# Mutating a minibinder against an Eggerthella XRE-family regulator

The target was an XRE-family transcriptional regulator from Eggerthella, possibly a single domain of it.

Target sequence: MNEKYKSGFGEAVRMQRAVCNLTKERLSLMVGINRLTLRRIESGDANPTLDVMYRISEGLGVPLSELIAQAEEAEKRDGTSSKTD

Starting binder, 63 residues: MSEEELEFERRVLREARKLRRYARRKLAESGGGNEFFLAMLEIVEEFMEEVAERRARRARAAA

In silico complex, binder last:
């Protein structure tokens, strides 16, 4: 049920982390989550709870609503560029 | 529960309400067919229900 958002959210996190010039290691330490868990979130292989998503947004220094908007935009771009018949 | 934990809960709940409002608006704009925001609403509402349960437990313990 929650699967549609995973890849978009992961890409938004990765992109925003790059904007902030943070490694996965540093961000995971800042927000207090396991590095493997963060890696899975970024690759779209995890299903984070809202409080985990919020912790990540705090570490990135952006409102969670902004991160979600970026995630939705990333889903649109993937769907457009990854067309299959 | 510490003051820091209560403050964190309030902050996340405030953001959850904003996300719920935002997702509902985006769904109205798309005619309700945006599966991304349908999934997001489910996540937000599940979190808000969990917080409500936590608060009820704390209220009973404080009585």
């Amino acid at each position: 049920m929650n699967e549609k958002y995973k890849s978009g959210f992961g890409e938004a996190v990765r992109m925003q982390r790059a904007v902030c010039n943070l490694t996965k290691e540093r961000l995971s330490l800042m927000v207090g989550i396991n590095r493997l868990t963060l890696r899975r979130i970024e690759s779209g292989d995890a299903n984070p709870t809202l409080d985990v998503m919020y912790r990540i947004s705090e570490g990135l220094g952006v409102p969670l609503s902004e991160l979600i908007a970026q995630a939705e935009e990333a889903e649109k771009r993937d769907g457009t560029s990854s067309k299959t018949d | 529960m510490s003051e820091e934990e209560l403050e964190f809960e309030r902050r996340v709940l405030r953001e959850a309400r904003k996300l719920r409002r935002y997702a509902r608006r985006k769904l109205a704009e798309s005619g309700g067919g945006n599966e991304f925001f349908l999934a997001m609403l489910e996540i937000v509402e599940e979190f808000m229900e969990e917080v409500a349960e936590r608060r009820a437990r704390r209220a009973r313990a404080a009585a």

The site was mostly helical. Binder helix 1 lay against target Tyr54, Glu58 and Leu64, while helix 2 covered target Tyr5, Leu50 and Glu72, and both reached Ile68. All structures and outcomes here were predicted by computation, without experimental testing. Each step mutated the best design so far, called the parent.

## The Tyr54 face and the Ile68 patch

Step 1 combined F8D, E15L and M40I. Binder Phe8 had rested on target Tyr54 and Arg55, Glu15 on Tyr54, and Met40 on Tyr5 and Ile68. With these mutations, the target was predicted to find the binder a looser partner. Binder Leu15 added target Leu64, but Asp8 made no stable contact and Ile40 lost target Ile68. The lost packing probably outweighed the gain.

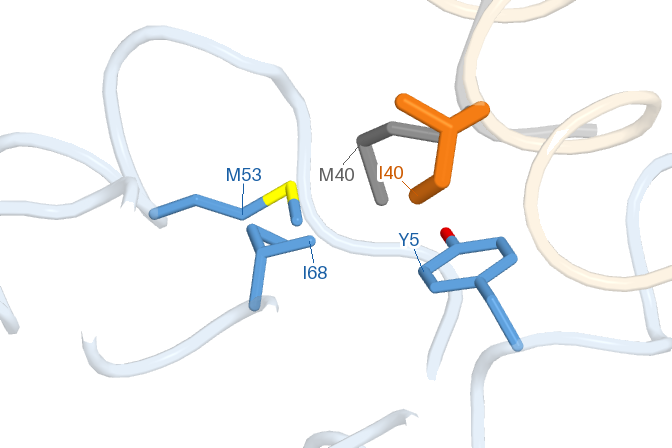
M40I, with the old side chain in gray, the new one in orange, and target Tyr5, Met53 and Ile68 in blue. In every panel, a dashed line is a polar contact in that particular model; some don't hold up in repeat predictions, and the text doesn't count them.

Step 2 paired R11Y with L19Y. Binder Arg11 had touched target Tyr54 and formed a salt bridge with Glu58, while binder Leu19 lay against target Leu64, Ser65 and Ile68. Relative to the parent, the pair seemed to disfavor complex formation in the model. Both new tyrosines touched target Tyr54, but the salt bridge and the contacts from position 19 to target Leu64 and Ser65 disappeared. Either loss could have been responsible.

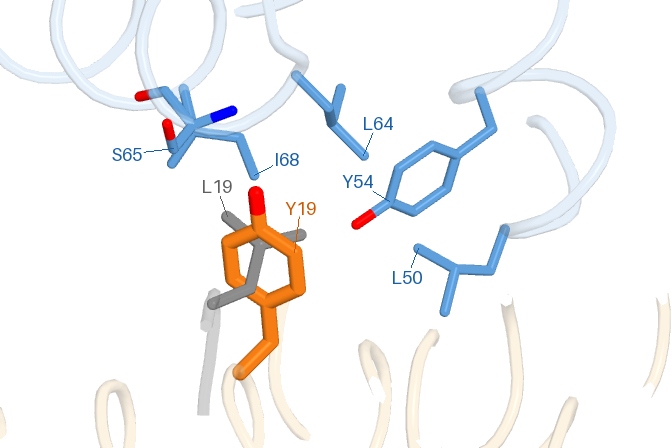
L19Y beside target Tyr54, Leu64, Ser65 and Ile68.

Step 3 made F8W and V12R, replacing two binder residues that had packed against target Tyr54. Once they were made, the predicted interaction was severely undermined. The binder could not be placed reliably. Two larger side chains may have crowded this face, with the added positive charge also unwelcome near target Arg55.

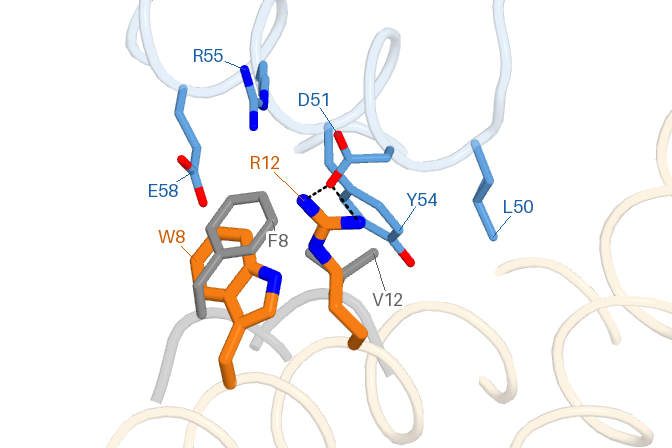
V12R and F8W with target Asp51, Tyr54 and Arg55.

Step 4 combined F8A, L19Y and F36D. Binder Phe8 and Leu19 had covered target Tyr54 and Ile68, respectively, and binder Phe36 had spanned target Tyr5, Ile68, Ala71, Glu72 and Glu75. Basically, the set pushed predicted binding sharply downward. No dependable complex emerged. Removing both phenyl rings probably cost packing, and the aspartate may have been repelled by the target's glutamates.

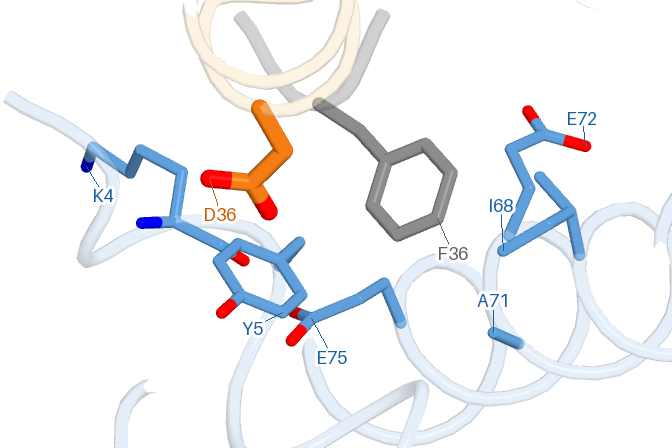
F36D laid onto the parent's pose, near target Tyr5, Ile68, Glu72 and Glu75.

Step 5 tried L19H and F36Y, at two binder positions that had shared target Ile68. Where these were made, computed affinity fell steeply. The binding arrangement was uncertain, so contacts offered no explanation, though burying polar groups against an isoleucine may have been costly.

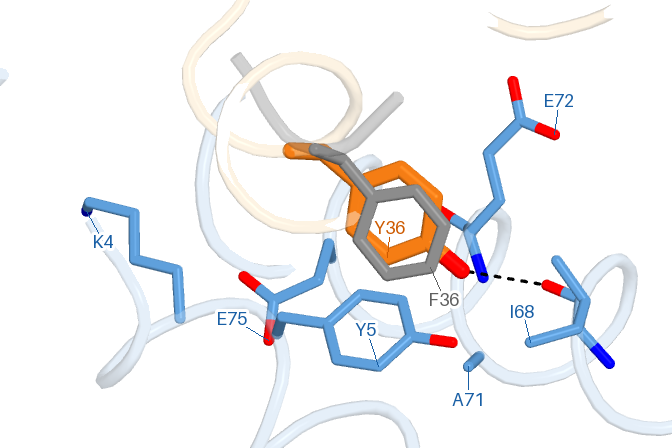
F36Y among target Tyr5, Ile68, Ala71 and Glu72.

Step 6 introduced E15D and N34I. Binder Glu15 had leaned on target Tyr54, and Asn34 in the binder's loop had grazed target Glu72. The target was expected to find this variant a far looser partner. No trustworthy pose resulted. Aspartate's poor fit in helices, or the loss of a turn-friendly asparagine, might have disturbed the binder's shape.

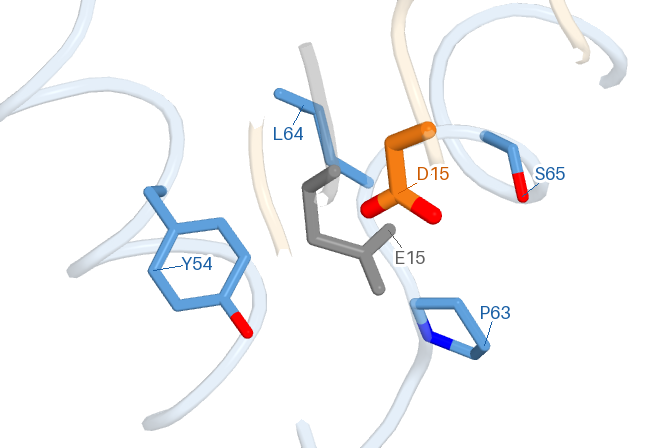
E15D near target Tyr54, Leu64 and Ser65.

## The surface around Tyr5 and Leu50

Step 7 paired E15I with I43F. Binder Glu15 had contacted target Tyr54, and binder Ile43 had sat against target Tyr5 and Leu50. Compared with the parent, the pair was predicted to strongly disfavor complex formation. The binder's placement was again unresolved. A branched residue at 15 or a bulky ring at 43 may have fitted poorly.

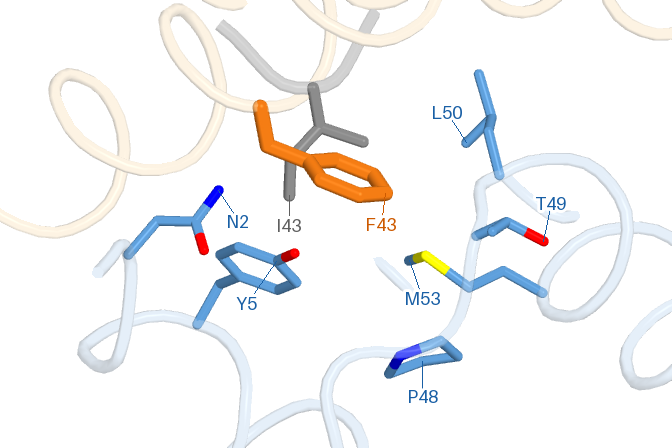
I43F with target Tyr5, Pro48, Leu50 and Met53.

Step 8 combined F37M, I43K and F47Y. Binder Phe37 had touched target Glu72, Ile43 had touched Tyr5 and Leu50, and Phe47 had touched Leu50 and Asp51. Once these were made, the modelled interaction was strengthened, and the variant became the parent.

Binder Lys43 hydrogen-bonded to target Tyr5, Asn47 and the Pro48 backbone while packing against Tyr5, Leu50 and Met53. Binder Met37 kept target Glu72, Tyr47 kept Leu50, and binder Lys26 gained a salt bridge to target Glu72. Lysine plausibly suited this spot because its hydrocarbon stem could cover nonpolar surface while its amine reached the target's loop, although its contribution was not isolated.

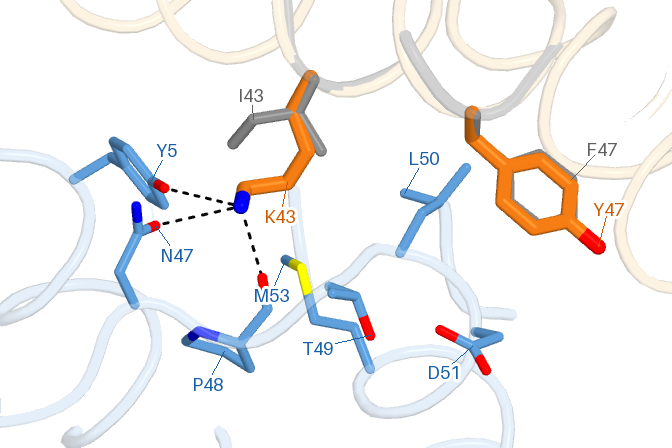
I43K and F47Y with target Tyr5, Asn47, Pro48, Leu50 and Asp51.

Step 9 made F8I and F36R. Binder Phe8 had covered target Asp51, Tyr54 and Arg55, and binder Phe36 had occupied the patch around target Ile68. Overall, the pair left predicted binding about where it was. Binder Ile8 only brushed target Tyr54, while binder Arg36 lost target Ile68 and Ala71 but took over the Glu72 salt bridge. Binder Glu15 gained hydrogen bonds to the target backbone at Leu64 and Ser65. New polar contacts may have offset lost packing. The parent was retained.

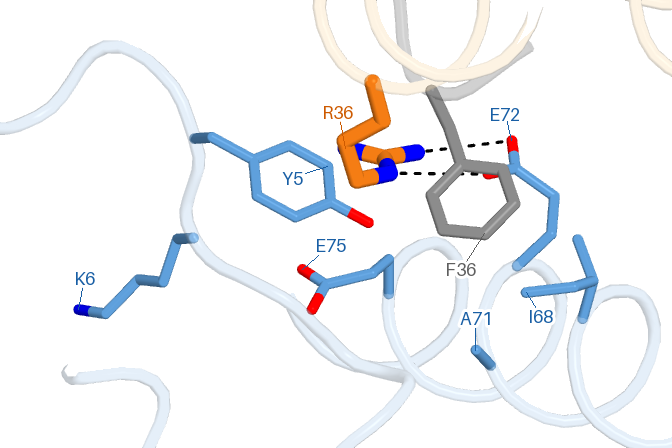
F36R beside target Tyr5, Ile68, Glu72 and Glu75.

Step 10 combined N34Y, F36N and M40F. Binder Asn34 had hydrogen-bonded to target Glu72, while binder Phe36 and Met40 had both contacted target Tyr5 and Ile68. With these mutations, predicted affinity dropped a long way. Binder Tyr34 held no lasting contact, Asn36 kept only target Tyr5 and Glu75, and Phe40 lost target Tyr5. Unlike arginine, asparagine at 36 probably offered little in exchange for the ring.

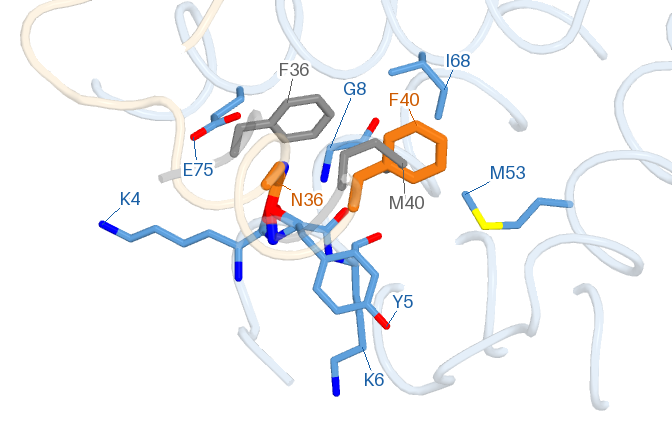
F36N and M40F with target Tyr5, Met53, Ile68 and Glu75.

## The Ser65 edge and the Asn47 loop

Step 11 introduced E15A and Y22Q. Binder Glu15 had lain on target Tyr54, and binder Tyr22 had skimmed target Ala69 and Glu72. The target was predicted to find this binder a tighter partner, and both mutations were carried forward. Binder Ala15 still touched target Tyr54, while binder Gln22 packed against target Ser65 and hydrogen-bonded to its backbone. Binder Met37 gained target Ile68, though Leu19 lost target Leu64 and Ser65. The new bond and alanine's preference for helices could each have helped.

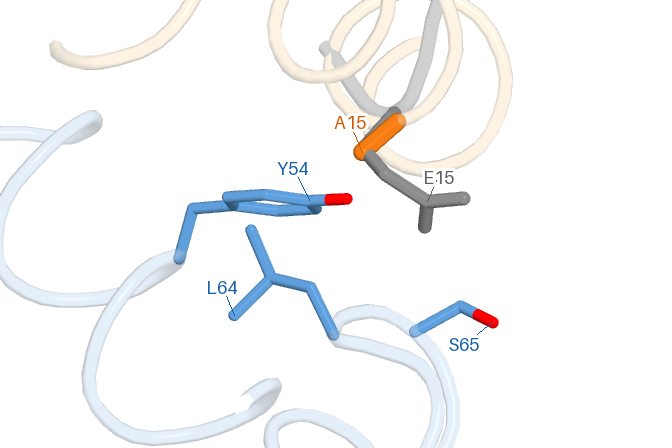
E15A beside target Tyr54, Leu64 and Ser65.

Step 12 combined Q22F, K26H and K43S. Binder Gln22 had bonded to the target's Ser65 backbone, Lys26 had paired with target Glu72, and Lys43 had bonded to target Tyr5, Asn47 and Pro48. Relative to the parent, the set seemed to heavily disfavor the modelled complex. No credible pose was found. The replacements probably lacked the reach or chemistry to maintain those polar links.

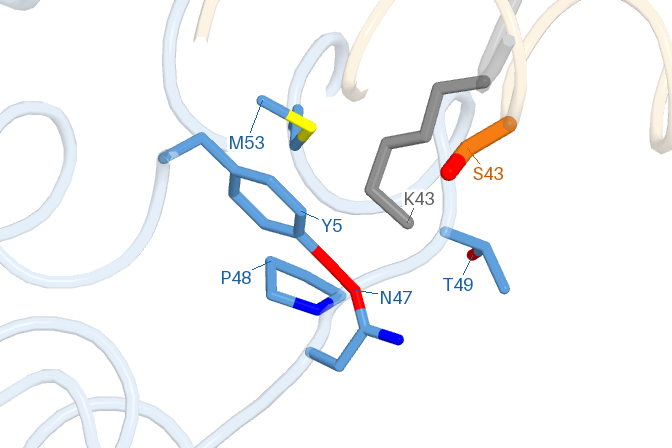
K43S laid onto the parent's pose, near target Tyr5, Asn47 and Pro48.

Step 13 paired V12A with M37W. Binder Val12 had touched target Asp51 and Tyr54, and binder Met37 had touched target Ile68 and Glu72. Once these were made, the predicted interaction was roughly preserved, and the parent stayed. Binder Ala12 kept only target Tyr54. Binder Trp37 added a hydrogen bond to target Glu72, while binder Arg11 lost one to target Tyr54, so gains and losses may have cancelled.

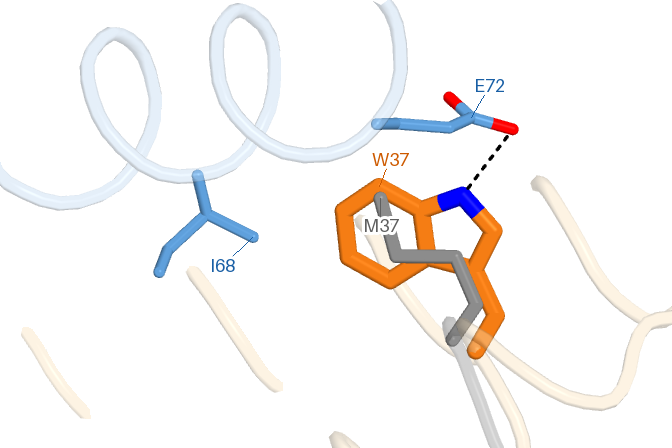
M37W with target Ile68 and Glu72.

Step 14 made A15L, Q22D and K43L. Binder Ala15 had met target Tyr54, Gln22 had held target Ser65, and Lys43 had reached target Tyr5 and the Asn47 loop. In short, the set drove computed binding far downward. Binder Leu15 added target Leu64, but Asp22 made no persistent contact, and binder Leu43 packed against target Tyr5 and Met53 without hydrogen bonds. Nonpolar contact apparently could not replace the polar links.

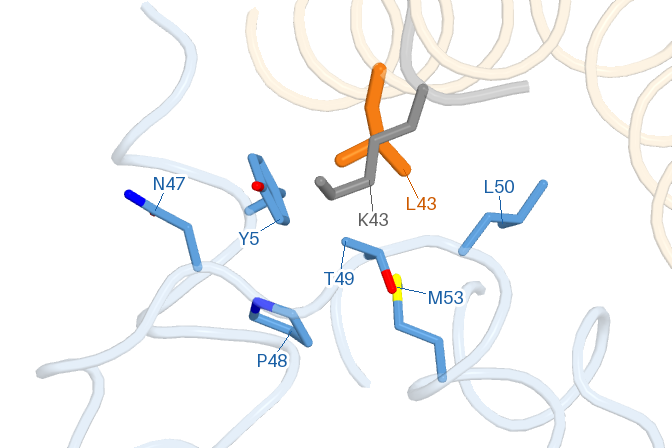
K43L among target Tyr5, Asn47, Pro48 and Met53.

## The Leu50 contact and the Glu72 rim

Step 15 paired V12A with V44A. Binder Val12 had contacted target Asp51 and Tyr54, and binder Val44 had rested on target Leu50. Where both were made, predicted affinity climbed, giving a new parent. Binder Ala12 kept target Tyr54, and Ala44 scarcely reached target Leu50, but binder Ala16 and Tyr47 gained target Leu50 and Asp51, respectively. Smaller side chains may have let the helices settle closer. Since V12A had brought no net gain alongside M37W, the benefit may have depended on the pairing.

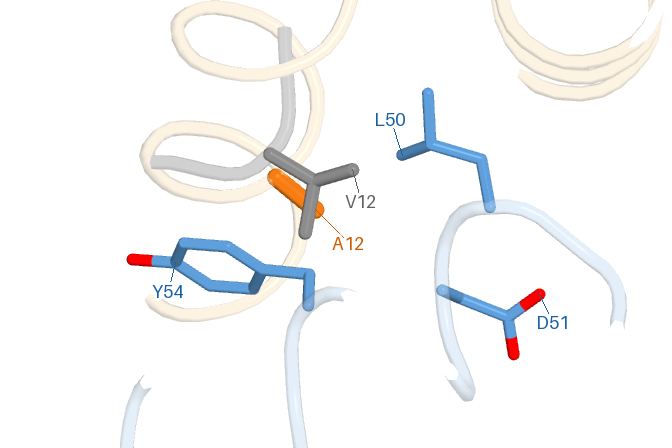
V12A near target Leu50, Asp51 and Tyr54.

Step 16 introduced K18S and K26E. Binder Lys18 had touched target Ser65, and binder Lys26 had formed a salt bridge with target Glu72 while lying near target Lys76. The target was expected to find this variant a looser partner, so the parent stood. Binder Ser18 and Gln22 were both disengaged from target Ser65, and binder Glu26 sat near target Glu72, probably turning attraction into repulsion.

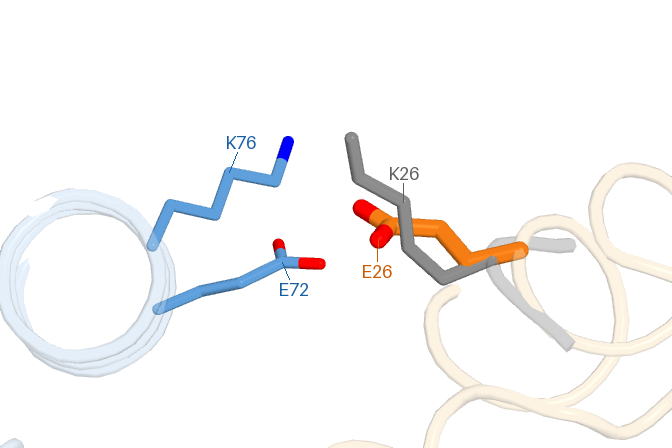
K26E with target Glu72 and Lys76.

## The whole interface

The best design came from step 15 and carried V12A, E15A, Y22Q, F37M, I43K, V44A and F47Y. It was predicted to bind far better than the start, with a confidently modelled interface.

Final sequence: MSEEELEFERRALRAARKLRRQARRKLAESGGGNEFMLAMLEKAEEYMEEVAERRARRARAAA

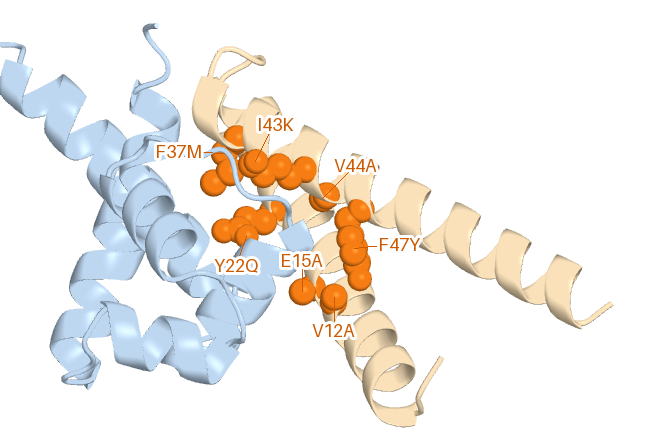
The final complex, with the target in pale blue, the binder in pale orange and side chains that differ from the start as orange spheres.

The predictions favored a binder with nonpolar cover from Phe8 over target Tyr54, from Tyr47 over target Leu50, and from Leu19, Phe36, Met37 and Met40 around target Ile68. They also favored small side chains at binder positions 12, 15 and 44. Long polar binder residues completed the interface: Arg11 for target Glu58, Gln22 for the Ser65 backbone, Lys26 for Glu72, and Lys43 for Asn47 and Pro48.

They disfavored variants with added bulk at binder positions 8 and 12, rings at 19, short polar residues at 36, an acid facing target Glu72, or no hydrogen bonds from 22 and 43. Because every step changed several residues, these preferences remained inferences from combinations.